Side-chain changes at the interface between a nanobody and TusB

A methionine in one helix of TusB, a sulfurtransferase complex subunit from Halomonas, lay against tryptophan, threonine and tyrosine side chains of the starting nanobody. It belonged to a hydrophobic patch bordered by acidic residues. All structures and effects on binding described here came from computation, not experiment.

Target sequence: MLHILNQRVDANCATNMLRVVAKSDEVVLIEKAVQACLKPEWTGFEQCKGRVYLLQEDLASRGLIDVAKRQTFSIVDMAGFLALSERHEQCVTWY

Starting nanobody sequence: EVQLVESGGGVVQPGGSLRLSCVASRISFGIVFMAWYRQTPGNQRDWLATIFGEVFKYYADSVKGRFTVSRDNAKNTVYLQMNSLRPEDTALYYCRDLETKYWGQGTLVTVSS

In silico complex, binder last:
């Protein structure tokens, strides 16, 4: 399952998402959620190590591309996000 | 199960405009995550635009500034407003529910003089 979060990672929906993320699930952060690159201590990064992706378009609009690259976060553009979603039977949105 | 029905295709001159509609039946539509694609003969479907909720919209570079995606939740409908149409926009246009992965049947757009 692919989980998609558009809120800040301290929001209730982010906490609820982390309660149900399975080992085979992946997470994409969009909109406000890409600001998590400024919070590398967020438990979701450790819990979902190697399975969290940040949307490039939303990083770019916030001037966060270089921060995300320096922290070695995984970045996908919209085409890459759609390809990622095809690896999963379902996507769930958290907002 | 979800059924998606596209409409609004037709023949238009270069520089013209069309509005496509994607109507969802059943319960799962009107959730959050819809996209528009198009396909020309012999090619794979190309992504055009994505709408997440009511305000978050993303566009492929080839249509940015010309196409606008929107929704009307009361009608369970997603729209694609296509302006400044070019012959290269001639294609079969599909909507997709990105959560359930269902496709619509497609609506044909032809741009010719």

Residues were numbered sequentially along each chain, not by an antibody convention. Each variant was built on and compared with the best design so far, termed the template.

In comparison to the starting design, the binder carrying G53V+L98I showed a predicted gain in affinity. In CDR2, neither Gly53 nor Val53 made a lasting target contact, while in CDR3, Ile98 rested on target Leu82 as leucine had. Binder Phe33 and Glu99 stopped packing against target Thr93. These contacts did not explain the gain, and neither change could be credited alone. Both entered the template.

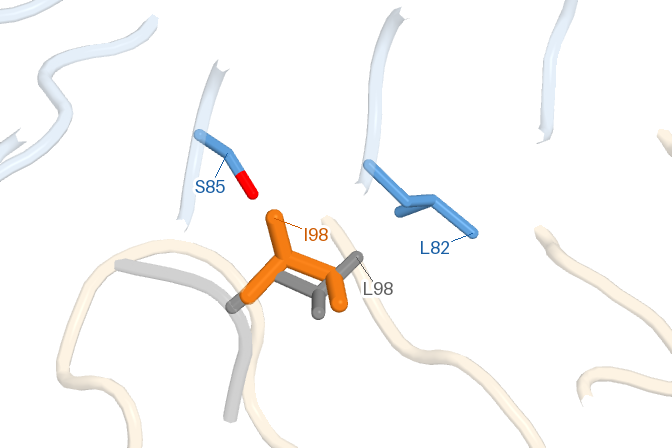
The L98I change, with the old side chain in gray, the new one in orange and target Leu82 and Ser85 in blue. Throughout, dashed lines are the polar contacts of just the one model drawn; the description keeps to bonds found in a majority of the models.

Variant R96E had lower predicted affinity than the template and was set aside. Arg96 in CDR3 had formed a salt bridge with Glu86 on a target helix, whereas Glu96 placed a negative charge beside that same carboxylate. Replacing attraction with repulsion probably accounted for the loss.

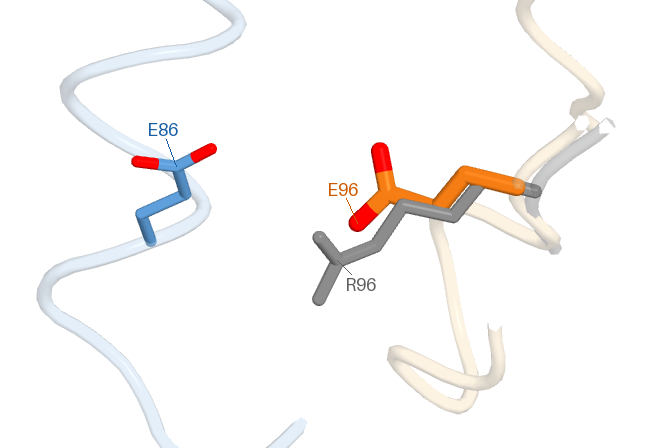
The R96E change, shown with target Glu86.

For modelled binding, F52K+Y58V was severely detrimental. In the template's CDR2, Phe52 had covered target Asn6, Ile30, Thr93 and Tyr95. Binder Tyr58 had lain against target Leu55, Glu57, Asp58 and Met78, with hydrogen bonds to Glu31 and Asp58. The variant could not be placed reliably on the target, so its contacts were unknown. Removing both aromatic rings plausibly stripped away much of the binding surface, although their shares could not be separated. The template was kept.

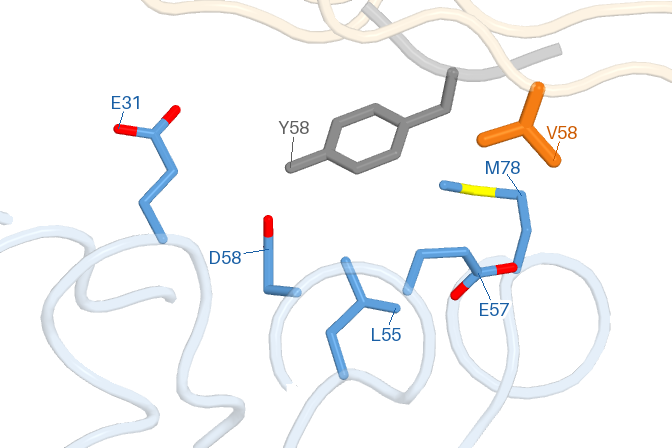
The Y58V change, shown with target Glu31, Leu55, Glu57, Asp58 and Met78.

T50R appeared to hurt predicted binding greatly and was rejected. Thr50 in CDR2 had touched target Met78, and Arg50 kept that contact while adding salt bridges to target Glu31 and Asp58. Further contacts formed with target Leu82, Ser85 and Glu86, but binder Phe33, Trp47 and Tyr58 parted from target Ile4, Leu82 and Leu55, respectively. The long, charged side chain may have disturbed hydrophobic packing that was worth more than the new ion pairs.

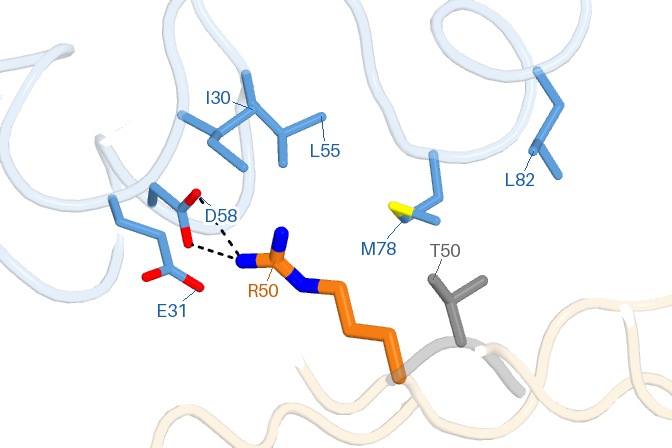
The T50R change among target Ile30, Glu31, Leu55, Asp58, Met78 and Leu82.

According to the structural model, F56E+I98L left binding essentially unaffected. Glu56 in CDR2 lay against target Glu31 as Phe56 had, but brought its negative charge near both that residue and target Asp58. Target Glu31 also gained contact with binder Phe52 and lost its hydrogen bond to binder Tyr58. Leu98, like isoleucine, met target Leu82. Either both changes mattered little or their effects cancelled, and neither was carried forward.

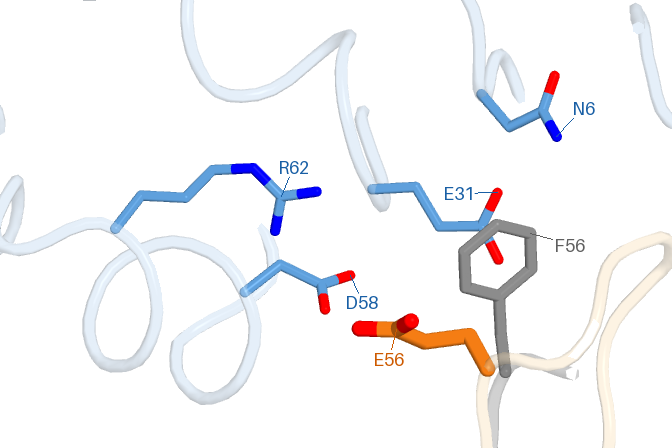
The F56E change, shown with target Asn6, Glu31, Asp58 and Arg62.

The predicted interaction with the target benefited from F56G, which joined the template. Where the phenylalanine ring had leaned on target Glu31, the glycine backbone now formed a hydrogen bond to it. Binder Phe52 again reached Glu31 and binder Tyr58 again lost its bond there, but those shifts had also occurred in the preceding, neutral variant. The gain therefore more plausibly arose from glycine letting the main chain approach the carboxylate.

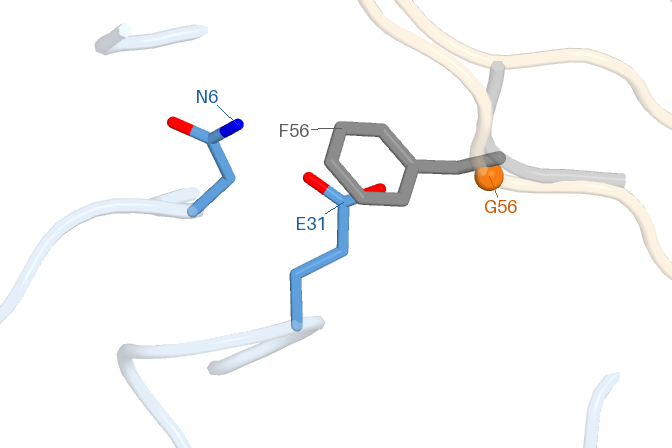
The F56G change beside target Asn6 and Glu31.

Relative to the template, the binder carrying F29Y showed no appreciable change in computed affinity. Phe29 in CDR1 had only grazed target Tyr95, and Tyr29 made no persistent contact. The added hydroxyl apparently found no partner at this edge of the site, and phenylalanine was retained.

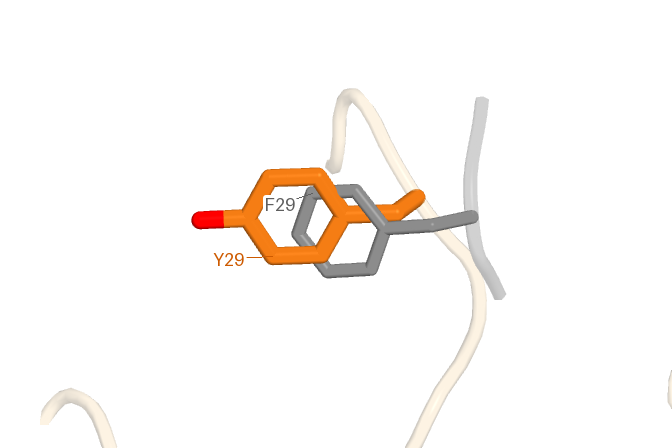
The F29Y change, with no target residue near enough to be drawn.

Variant Y58F had lower predicted affinity and was not adopted. The binder's Phe58 still met target Leu55, Glu57 and Met78, but it lost both the hydrogen bond and the packing that tyrosine had made with target Asp58. Binder Phe52 also moved from target Asn6, Glu31 and Thr93 toward Met78 and Phe81. Since only a hydroxyl had been removed, that group probably helped to hold CDR2 in position at the acidic border.

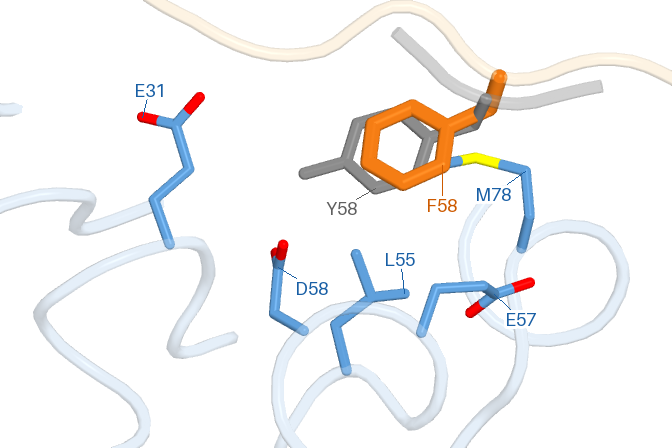
The Y58F change, shown with target Glu31, Leu55, Glu57, Asp58 and Met78.

For modelled binding, Y58M was strongly detrimental, and the template stood. The new methionine reached target Leu55 and Glu57 but, unlike tyrosine, neither Asp58 nor Met78. A backbone hydrogen bond between binder Glu99 and target Cys91, and contact between binder Lys101 and target Ser85, did not compensate. The loss exceeded that with phenylalanine, suggesting that the ring contributed in addition to the hydroxyl.

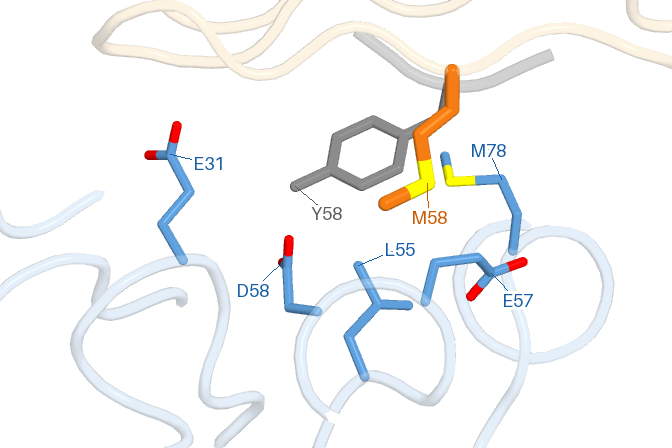
The Y58M change among target Glu31, Leu55, Glu57, Asp58 and Met78.

F29Y+Y58F seemed to weaken binding in the prediction and was discarded. Binder Tyr29 lacked even the glancing contact of phenylalanine with target Tyr95. Binder Phe58 kept target Glu57 and Met78 but gave up Leu55 and Asp58. Elsewhere, binder Glu99 gained a backbone bond to target Cys91, and binder Lys101 touched target Glu89. As each change had been examined singly on this template, the loss could reasonably be assigned to Y58F.

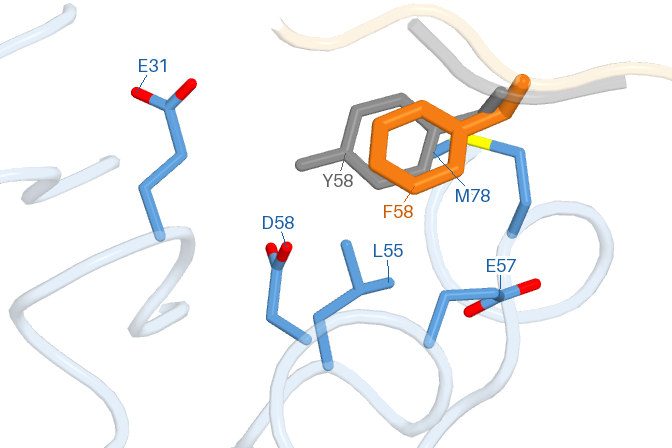
The Y58F change of the double variant, with target Glu31, Leu55, Glu57, Asp58 and Met78.

According to the structural model, V55G increased binding, and it was taken into the template. Val55 in CDR2 had merely brushed target Glu31, and Gly55 had no stable contact of its own. However, binder Glu54 gained a hydrogen bond to target Asn6 and binder Phe33 reached target Ile30, while the Gly56 backbone bond to target Glu31 disappeared. The benefit was probably indirect, with a more flexible loop letting other residues settle against the target.

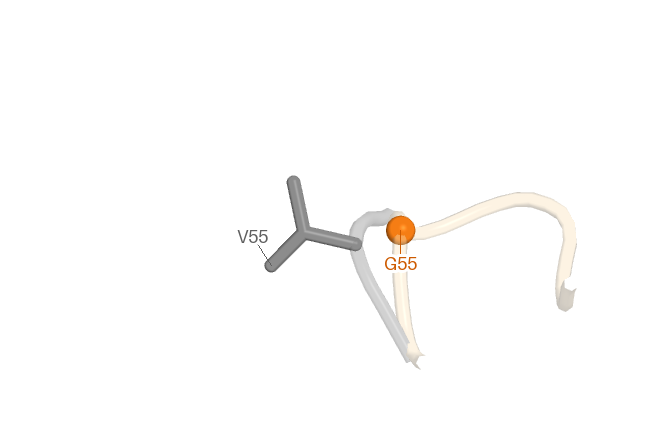
The V55G change, with no target residue close enough to appear.

The predicted interaction suffered with F33I, so phenylalanine stayed. Phe33 in CDR1 had spanned target Ile4 and Ile30, whereas Ile33 reached only Ile4. Binder Phe52 picked up target Leu55 and Phe81, and binder Glu54 exchanged its hydrogen bond to target Asn6 for contact with Glu31. Hydrophobicity alone seemed insufficient here, as the shorter, branched side chain covered less of the patch than the ring.

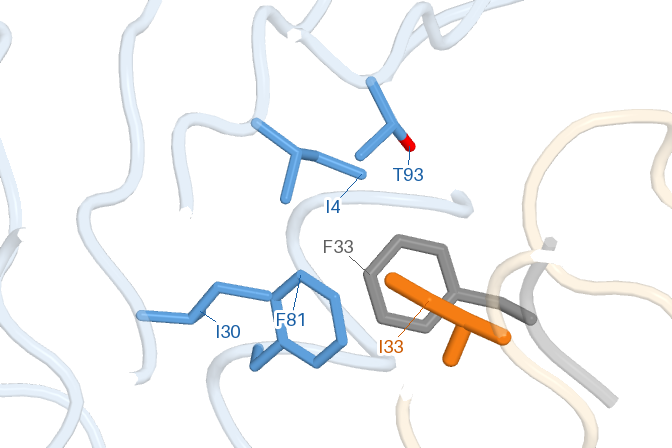
The F33I change, shown with target Ile4, Ile30, Phe81 and Thr93.

Compared with the template, the binder carrying G56A+R96W showed a loss of predicted affinity and was dropped. Ala56 pressed against target Glu31, which glycine had scarcely reached. Trp96 lay on target Leu82 and Glu86 but could not reproduce the arginine's salt bridge to Glu86. Loss of that bridge would agree with the R96E result, although the alanine might also have restricted CDR2.

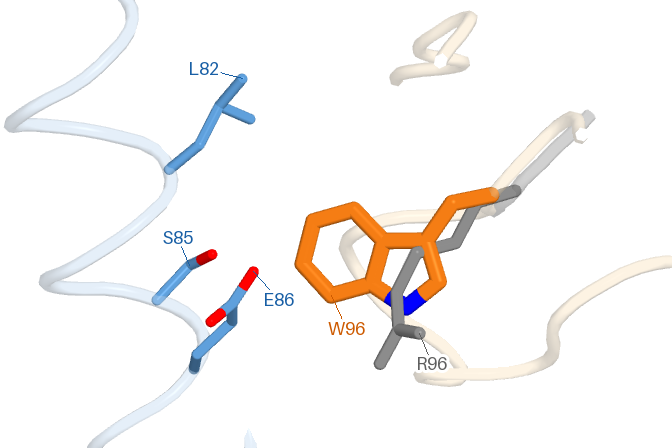
The R96W change beside target Leu82, Ser85 and Glu86.

Variant K101R had lower computed affinity than the template. In CDR3, arginine preserved the lysine's hydrogen bonds to the backbone of target Ser85 and His88 and added contact with target Gln90. Binder Glu54 also no longer sat near the like charge of target Glu31. These apparently harmless shifts left the loss unexplained. Lysine was retained.

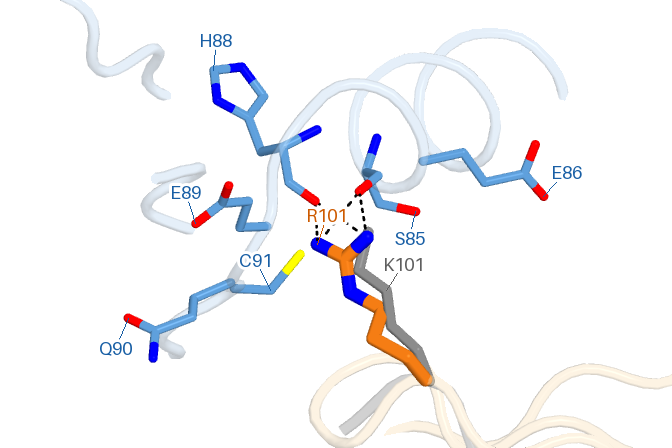
The K101R change among target Ser85, Glu86, His88, Glu89, Gln90 and Cys91.

For predicted binding, T100Y was neutral and was not carried forward. Neither threonine nor tyrosine at this CDR3 position engaged the target consistently, even though the residues on both sides did. The side chain presumably pointed away from the interface, where a larger ring had little to add.

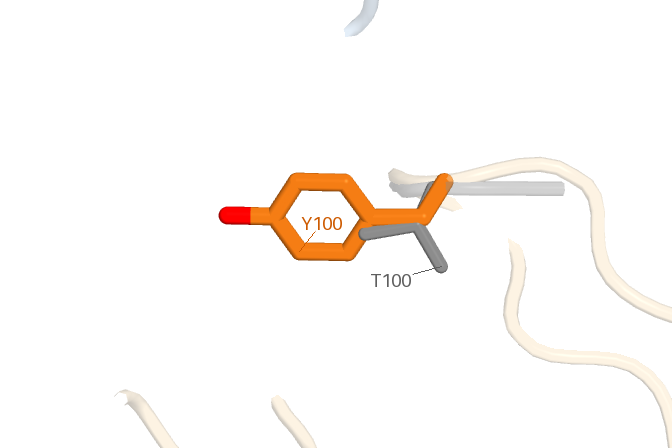
The T100Y change, with no target residue in drawing range.

V32F appeared to impair modelled binding, leaving the template unchanged. Val32 in CDR1 had nestled against target Thr93 and Tyr95, but Phe32 found no settled contact. Binder Val53 lost a contact it had by then acquired with target Tyr95, and binder Glu54 traded its bond to target Asn6 for packing on Glu31. Binder Phe52 gained target Leu55 and Phe81. The ring was probably too large for the space beside the target's C terminus.

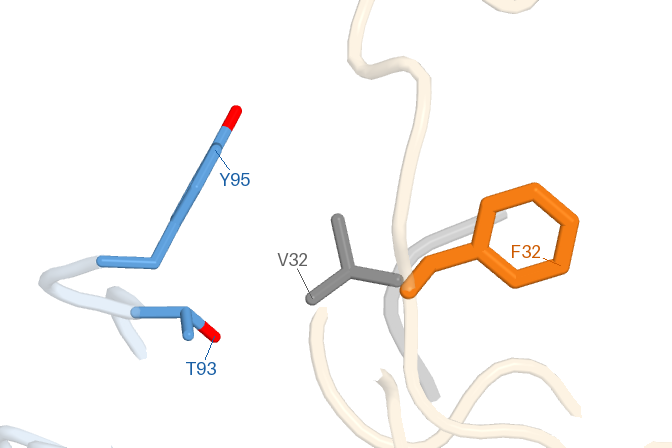
The V32F change beside target Thr93 and Tyr95.

According to the structural model, I98W decreased binding, and it was rejected. Binder Ile98 had rested on target Leu82, whereas tryptophan lay against target Gln90 and Cys91. The neighboring binder Glu99 lost its hydrogen bonds to the backbone and side chain of target Thr93, and binder Phe33 withdrew from target Ile30. The bulky indole thus seemed to abandon a hydrophobic partner while unsettling the adjacent polar contacts.

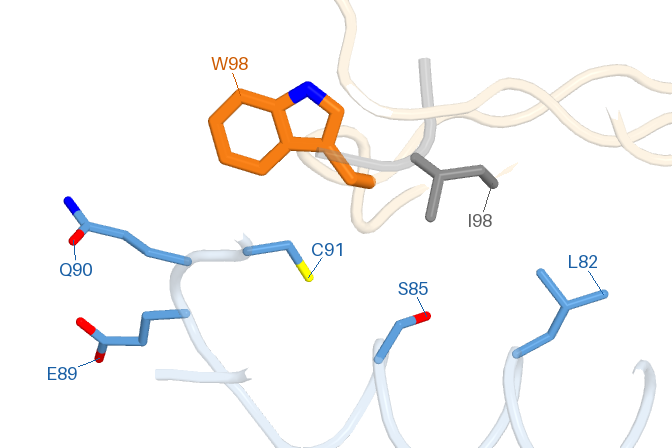
The I98W change among target Leu82, Ser85, Glu89, Gln90 and Cys91.

The best design overall carried G53V+V55G+F56G+L98I. Its predicted binding was far better than that of the starting nanobody, and its interface was modelled with confidence.

Final nanobody sequence: EVQLVESGGGVVQPGGSLRLSCVASRISFGIVFMAWYRQTPGNQRDWLATIFVEGGKYYADSVKGRFTVSRDNAKNTVYLQMNSLRPEDTALYYCRDIETKYWGQGTLVTVSS

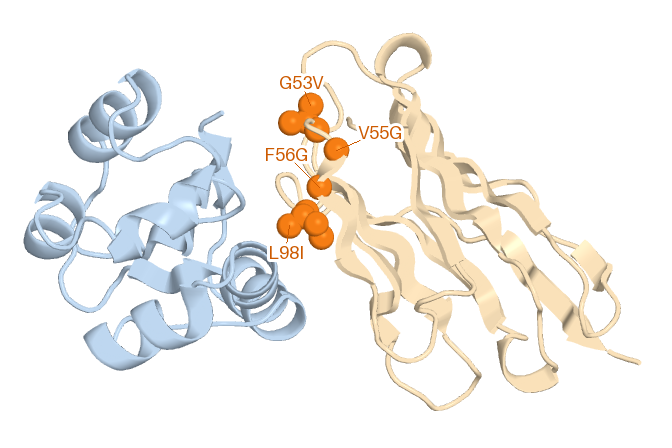
The whole final complex, with the target in pale blue, the binder in pale orange and the side chains that differ from the start as orange spheres.

Taken together, the predictions favored aromatic cover for the hydrophobic patch of TusB. Binder Phe33 lay on target Ile4 and Ile30, binder Phe52 on Ile30 and Glu31, and framework Trp47 on Met78 and Leu82, although Phe52 was never changed alone and Trp47 was never varied. Binder position 58 was best served by tyrosine, with its ring on target Met78 and its hydroxyl bonded to target Asp58. Around these rings, modest side chains were preferred at binder Val32, Thr50 and Ile98, together with glycine at 55 and 56.

At the polar border, the predictions favored binder Arg96 paired with target Glu86, binder Lys101 bonded to the backbone of target Ser85 and His88, and room for binder Glu99 to reach target Thr93. Tyrosine at binder positions 29 and 100 offered no predicted advantage. The changes to avoid in the binder were removal of the rings at 33 or 58, loss of the Tyr58 hydroxyl or the Arg96 charge, large aromatics at 32 or 98, and arginine at 101 or, especially, at 50, where even new salt bridges accompanied a large predicted loss.